User: The target is a LexA repressor DNA-binding domain-containing protein from Hyphomicrobiales.

Target sequence: MSQKSGTARPTGSHRFTQKQGQYLAFIHVYAHMFHQPPAEADMQRHFRVSPPSVHQMVLGLERDGLISRLPGVARSIAILVPPDELPILEWLNIDPS

Starting nanobody: QVQLVESGGGLVQPGGSLRLSCAASGFTLSGYNVLYVGWFRQAPGQGLEAVAAIFIASGTAYYADSVKGRFTISRDNSKNTLYLQMNSLRAEDTAVYYCAAGLRLRTSSRRYTEYWGQGTLVTVSS

Modelled complex:
């Protein structure tokens, strides 16, 4: 998926990569269950990635207008994409055979 | 027909332990259509609180801050059963405990449905 720089899409026509979509889906389901957003560490554990990788993803989601957050405040992420536009959280690619 | 049936609740002294079980039928706990399975609780006069959940895609467990280090969620896929081991119980753990699962709708790539058990009462006497 490619996206032109500096162009914003209208509400209800959000573009995000497959990987971005999986992060949004996780944030949505986690927040639905626990009534607060996940911390970055919760995402590190789910996606099995390093702290810098999660942080770069969060900054990218914010830059692309897909989330808002309060810098330096844990669990402050809010999804800006309508829930009916989010993908379903998929299994990680760990197929044994 | 999806069903979740809790058992194992009862009266226990503070500091004691209980193990709750949730037998699932109509779906497989480890199935590709399962997003999460978990335990929720509701004390009298309070709202519903998530206690612990497993995100099936990653197999990772998450806990409410109030139970971390004391409660352990687990599953036995051969018995299609979810468990909650509750140790070091406190009076504030008194609640009806519900088993829940989020399953993807077979007709939608973006929606899921939540299924709930009937609940099992845990009373921690002080």
């Amino acid at each position: 998926m490619s996206q032109k720089s500096g162009t914003a899409r209208p509400t209800g026509s959000h573009r995000f990569t497959q990987k971005q979509g999986q992060y949004l889906a996780f944030i949505h389901v986690y927040a639905h269950m626990f009534h607060q957003p996940p911390a970055e560490a919760d995402m590190q554990r789910h996606f099995r990635v390093s702290p810098p990788s999660v942080h770069q993803m969060v900054l990218g989601l914010e830059r692309d207008g897909l989330i808002s957050r309060l810098p330096g405040v844990a669990r402050s992420i809010a999804i800006l994409v309508p829930p009916d536009e989010l993908p379903i959280l998929e299994w990680l690619n760990i197929d044994p055979s | 027909q999806v069903q979740l049936v809790e058992s194992g609740g009862g009266l226990v002294q503070p500091g004691g332990s209980l193990r709750l079980s949730c037998a699932a039928s109509g779906f497989t706990l480890s199935g590709y259509n399962v997003l999460y399975v978990g335990w929720f609780r509701q004390a009298p006069g309070q709202g519903l609180e998530a206690v612990a959940a497993i995100f099936i895609a990653s197999g990772t467990a998450y806990y409410a801050d109030s139970v971390k280090g004391r409660f352990t969620i687990s599953r036995d896929n051969s018995k299609n059963t979810l468990y909650l081991q509750m140790n070091s119980l406190r009076a504030e753990d008194t609640a009806v405990y519900y088993c829940a699962a989020g399953l993807r709708l077979r007709t939608s790539s973006r929606r899921y449905t939540e299924y709930w058990g009937q609940g099992t009462l845990v009373t921690v006497s002080s």

Expert: All structures and effects discussed here are computed predictions, untested by experiment.

User: What does F55I+A57S do to the binder?

Expert: It is predicted to weaken binding greatly. In CDR2, F55 nestles among target F26, V29, Y30, M33, H46 and L89, while A57 only grazes the target. The variant cannot be placed reliably, so its contacts are unknown. The starting design remains the template, the design being mutated.

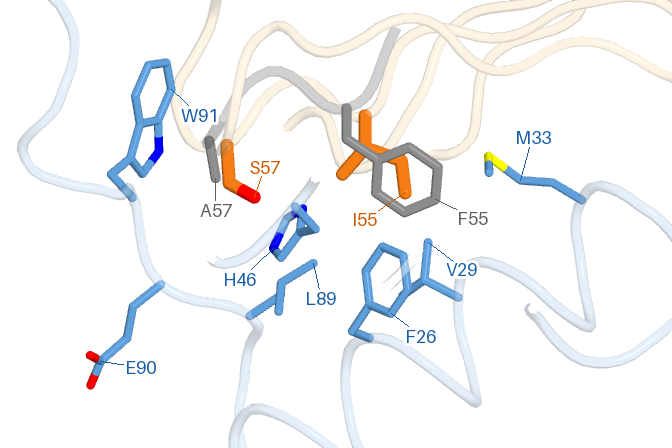
F55I+A57S, with old side chains gray, new ones orange, and target residues including F26, M33 and H46 blue. Throughout, dashed lines are the polar contacts of just the one model drawn; the text goes by what most predictions agree on, which may be fewer bonds.

User: And Y32S+A57S+T107S?

Expert: This variant underperforms in silico. Y32S removes a CDR1 ring lying against target W91, which may matter, whereas CDR3's T107 has no steady contact to lose. The new binding geometry is uncertain.

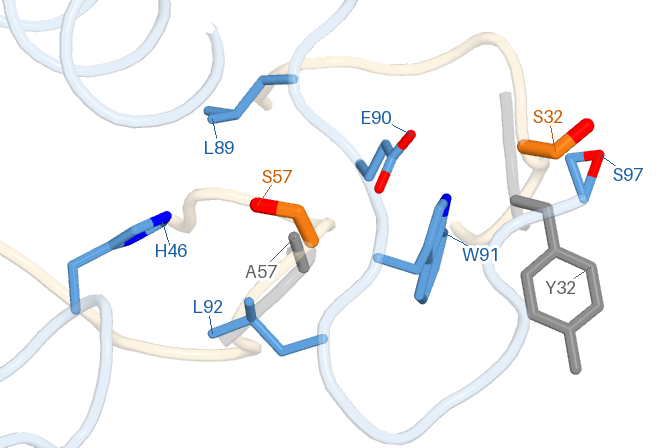
Y32S+A57S near target H46, W91 and L92.

User: What about F55Y+S58D+R110K?

Expert: It comes out far behind in the prediction, without a trustworthy structure. In the template, S58 hydrogen-bonds to target H46, and R110 touches target E85 and L86. A hydroxyl in position 55's largely hydrophobic surroundings or a charge at 58 could be unwelcome.

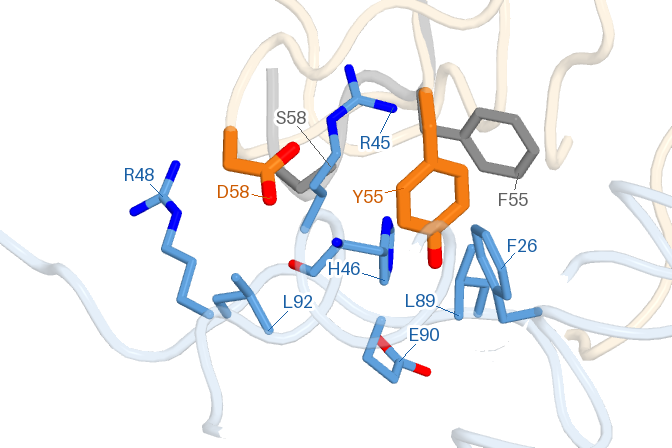
F55Y+S58D overlaid on the template's pose, with target F26, H46 and R48.

User: How does I56N+R104Y+S108T fare?

Expert: It is predicted to strengthen binding greatly and becomes the template. In CDR3, Y104 trades arginine's salt bridge with target E90 for a hydrogen bond to the target's L89 backbone, still touching I88. N56 keeps contact with target W91, T108 has no steady partner, and binder L35 gains target V29 and L89. Tyrosine may suit this partly hydrophobic loop, though no mutation is isolated.

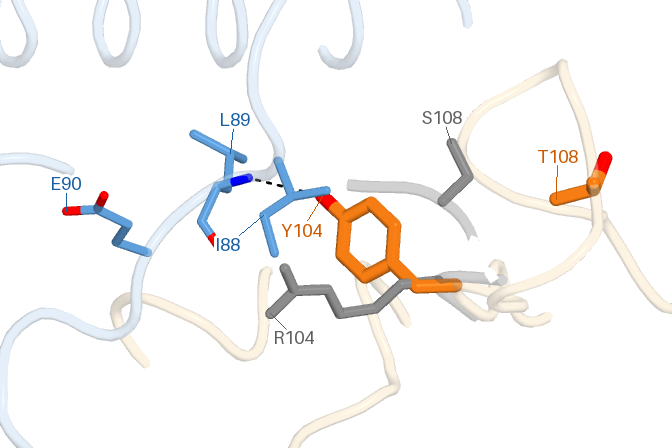
R104Y+S108T with target I88, L89 and E90.

User: What happens with Y62R+E114H?

Expert: Predicted binding diminishes sharply, and the variant's placement is unreliable. CDR2's Y62 normally rests against target F26, Y30 and F34 and hydrogen-bonds to the target backbone; E114 bonds to target H32. Arginine plausibly suits that aromatic patch poorly.

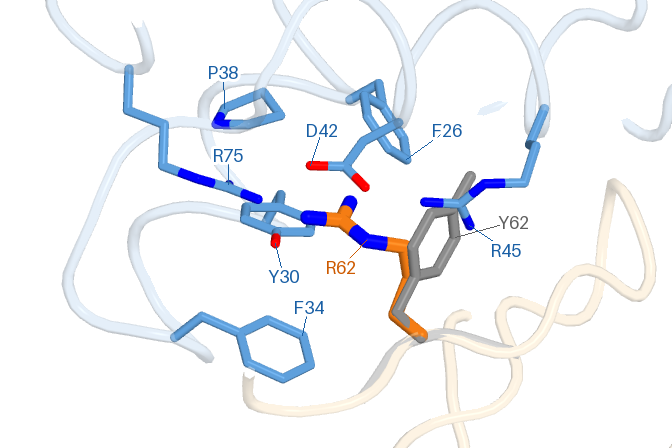
Y62R overlaid on the template's pose, with target F26, Y30, F34 and R45.

User: And Y32D+S58I?

Expert: This pair underperforms badly in silico, yielding no dependable structure. It replaces the ring beside target W91 with a charge and removes the hydroxyl beside target H46. Either could be costly.

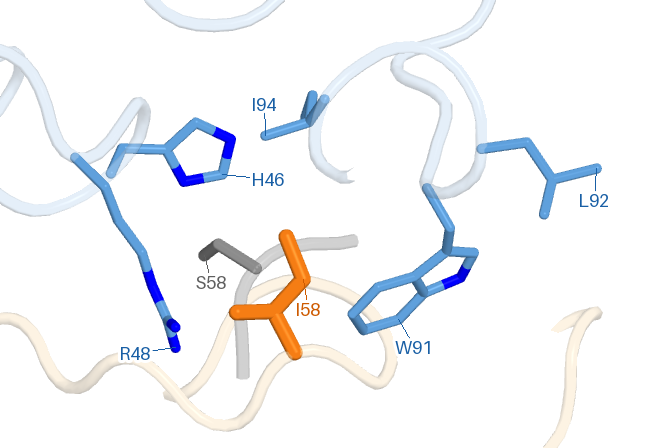
S58I near target H46, R48 and W91.

User: What does S30D+L35V+A57S do?

Expert: It is predicted to weaken binding substantially. In CDR1, D30 skims target W91 as serine does, while the shorter V35 keeps target V29 but loses L89. S57 adds a hydrogen bond to target H46. Lost hydrophobic packing may outweigh that gain.

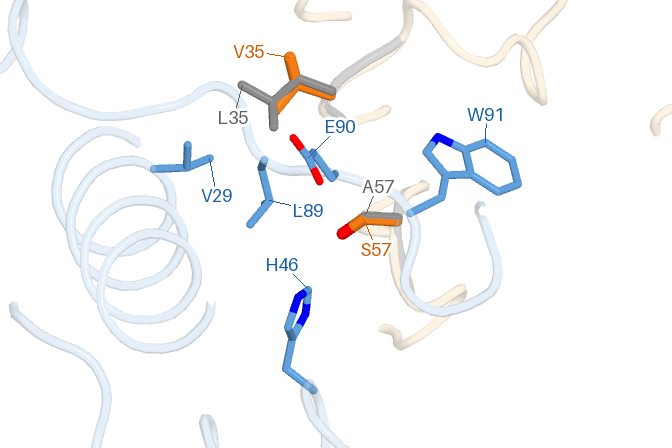
L35V+A57S with target V29, H46 and L89.

User: How about N56S+Y104R+S109G?

Expert: The variant falls far behind in the prediction and cannot be positioned with confidence. It shortens the side chain beside target W91 and removes the tyrosine bonded to target L89, possibly loosening the hold on that loop.

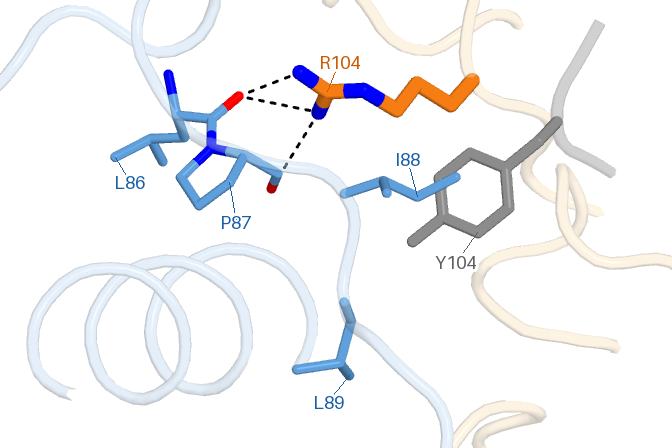
Y104R near target P87, I88 and L89.

User: And N56T+Y104R?

Expert: It too is predicted to diminish binding greatly, with unresolved contacts. Both returns to arginine fare poorly, suggesting that Y104 matters, but both also replace binder N56.

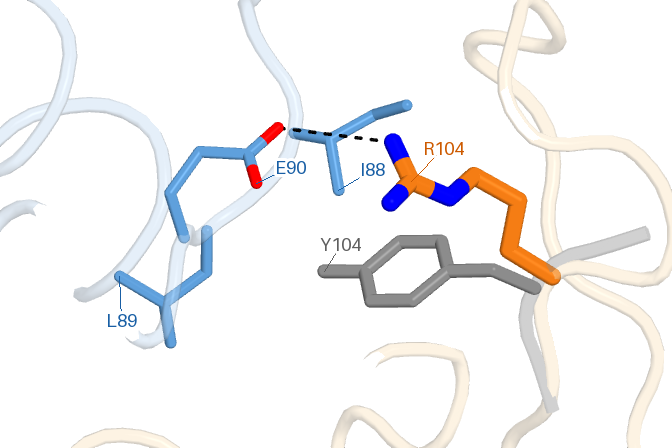
Y104R with target I88, L89 and E90.

User: What comes of S58E+Y104W?

Expert: Predicted binding weakens severely, and no reliable arrangement emerges. Glutamate may crowd the space beside target H46, and tryptophan lacks the hydroxyl that tyrosine offers the target's L89 backbone.

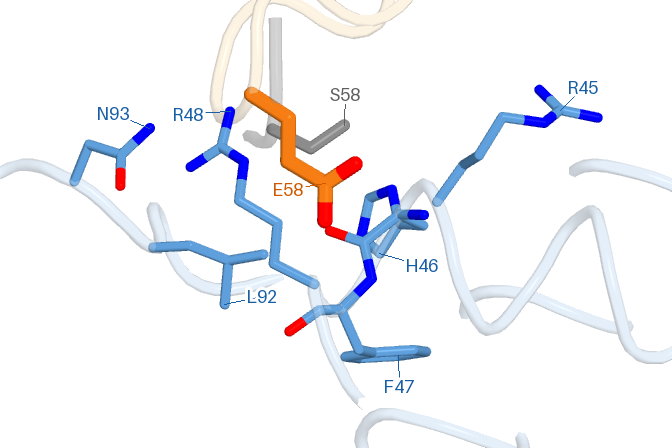
S58E overlaid on the template's pose, with target R45, H46 and R48.

User: What about T60V+S109G+T113K?

Expert: This variant outperforms the template in silico and replaces it. In CDR2, V60 leans against target R45 as threonine does, perhaps better matching arginine's hydrocarbon stem. In CDR3, G109 now brushes target I88, and position 113 still lacks a steady partner. These similar contacts leave the gain unexplained.

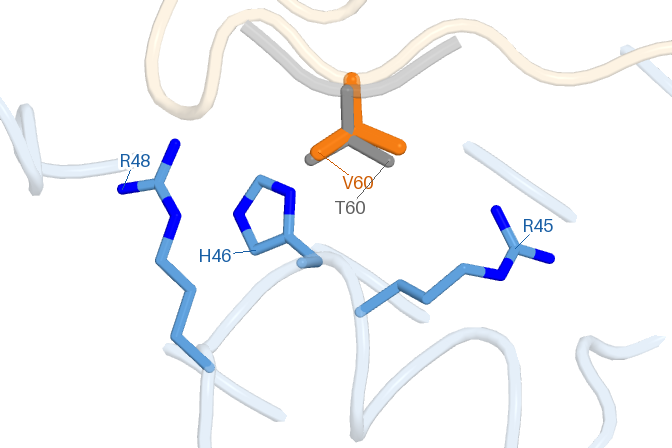
T60V beside target R45, H46 and R48.

User: How does Y104F+G109D+E114L compare?

Expert: It comes out far behind in the prediction. F104 still touches target I88 but loses the bond to L89, L114 gives up target H32, and D109 remains peripheral. The missing hydrogen bonds are plausible causes, although binder R110 gains one to the target's L86 backbone.

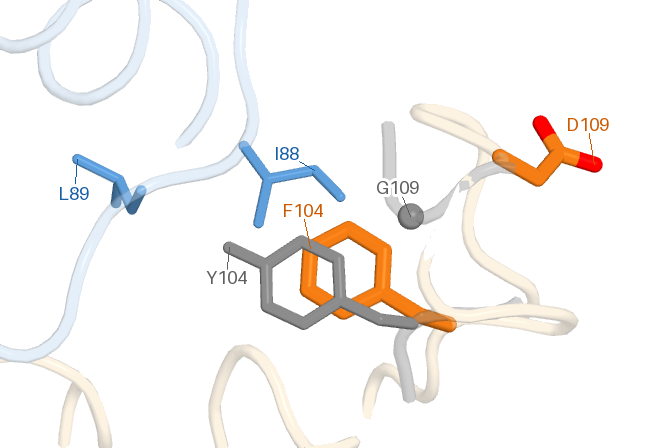
Y104F+G109D with target I88 and L89.

User: And G31Y+A57W?

Expert: These mutations are predicted to diminish binding sharply. Binder G31 lies near target W91, while A57 sits against target L89 and pairs backbones with L92. Large rings may obstruct that close approach, though the variant's structure is too uncertain to tell.

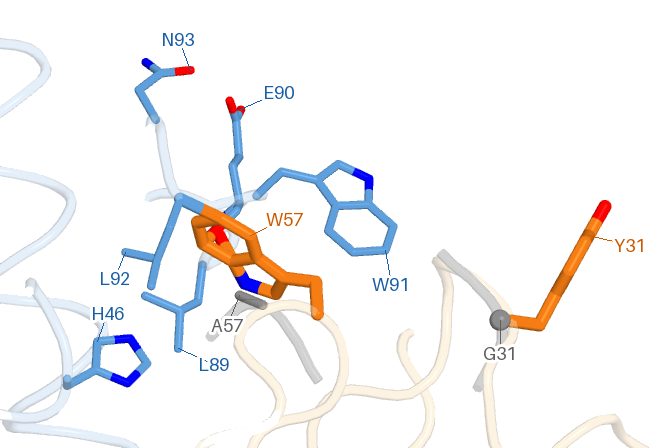
G31Y+A57W near target L89, W91 and L92.

User: What does A53L+Y62F+G109F do?

Expert: It comes out about level in the prediction, so the template stays. F62 keeps its aromatic neighbors but loses hydrogen bonds to the target's D42 and H46 backbones. L53 reaches target F34 and F109 settles against target I88, while E114 loses its bond to target H32. Added packing may offset the losses.

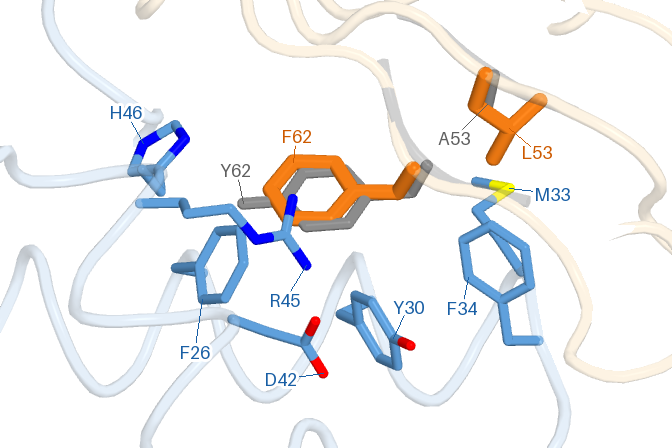
A53L+Y62F among target Y30, M33, F34 and D42.

User: How about Y32S+A57S?

Expert: The pair underperforms in silico. S32 still touches target W91, but without the ring or the backbone hydrogen bond. S57 preserves alanine's contacts with target L89 and L92. That points toward position 32, although every variant containing A57S falls behind.

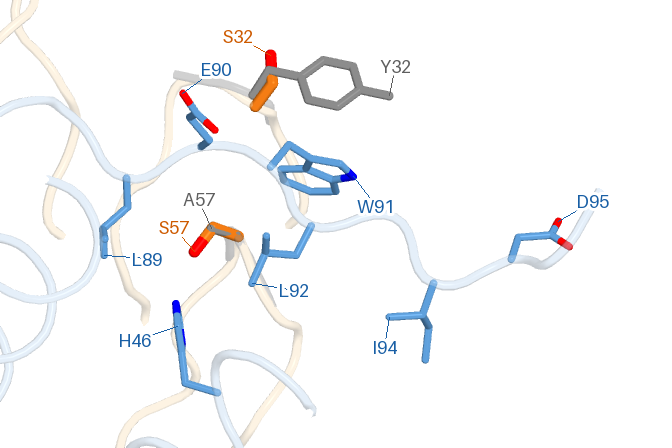
Y32S+A57S with target L89, W91 and L92.

User: And F55I+R106S?

Expert: It is predicted to boost binding and becomes the template. I55 retains only target F26 and M33, S106 grazes target I88, and binder Y112 gains a hydrogen bond to target H28. The contacts do not clearly explain the gain. F55I also appears in the much poorer F55I+A57S, so its partner mutation or the template probably matters.

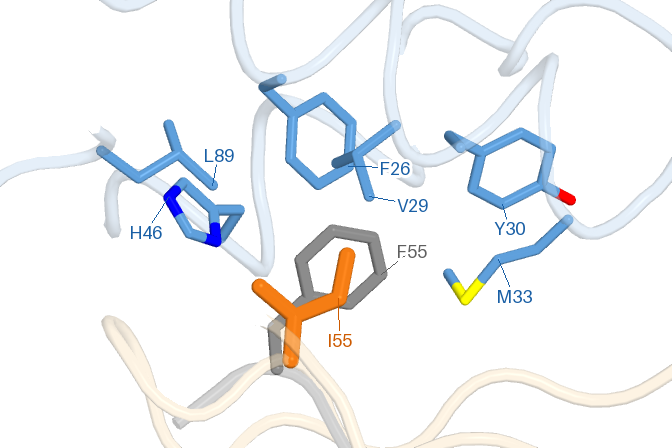
F55I among target F26, V29, Y30 and M33.

User: Which design is best overall?

Expert: That template, carrying F55I+I56N+T60V+R104Y+R106S+S108T+S109G+T113K, comes out far ahead of the start in the prediction.

Its sequence: QVQLVESGGGLVQPGGSLRLSCAASGFTLSGYNVLYVGWFRQAPGQGLEAVAAIINASGVAYYADSVKGRFTISRDNSKNTLYLQMNSLRAEDTAVYYCAAGLYLSTTGRRYKEYWGQGTLVTVSS

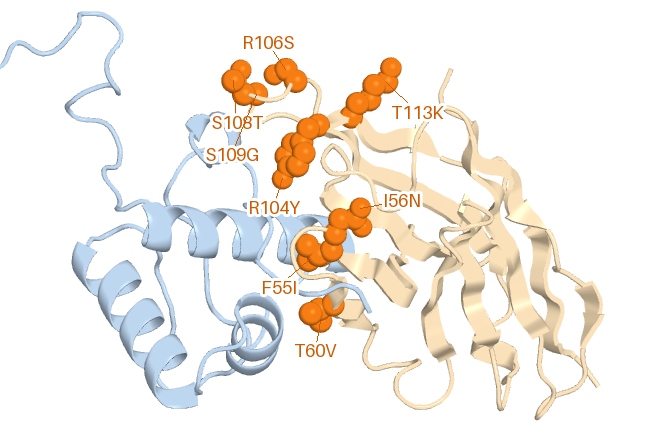
The final complex, with the target pale blue, the binder pale orange and mutated side chains as orange spheres.

User: What does this target want from a binder?

Expert: The predictions favor hydrophobic coverage of target F26, V29, Y30, M33 and F34, supplied by binder L35, A53, I55 and an aromatic ring at 62, whose hydroxyl may be dispensable. Along the target's I88 to L92 loop, they favor binder Y104 with its hydroxyl, a ring at 32, N56 and a small A57. Binder S58 and E114 provide hydrogen bonds to target histidines, and V60 rests against target R45.

They disfavor variants with bulk at binder positions 57 or 58, charge at 32 or 62, a shorter side chain at 35, or a replacement for Y104. Because the mutations come in groups, each individual preference remains an inference.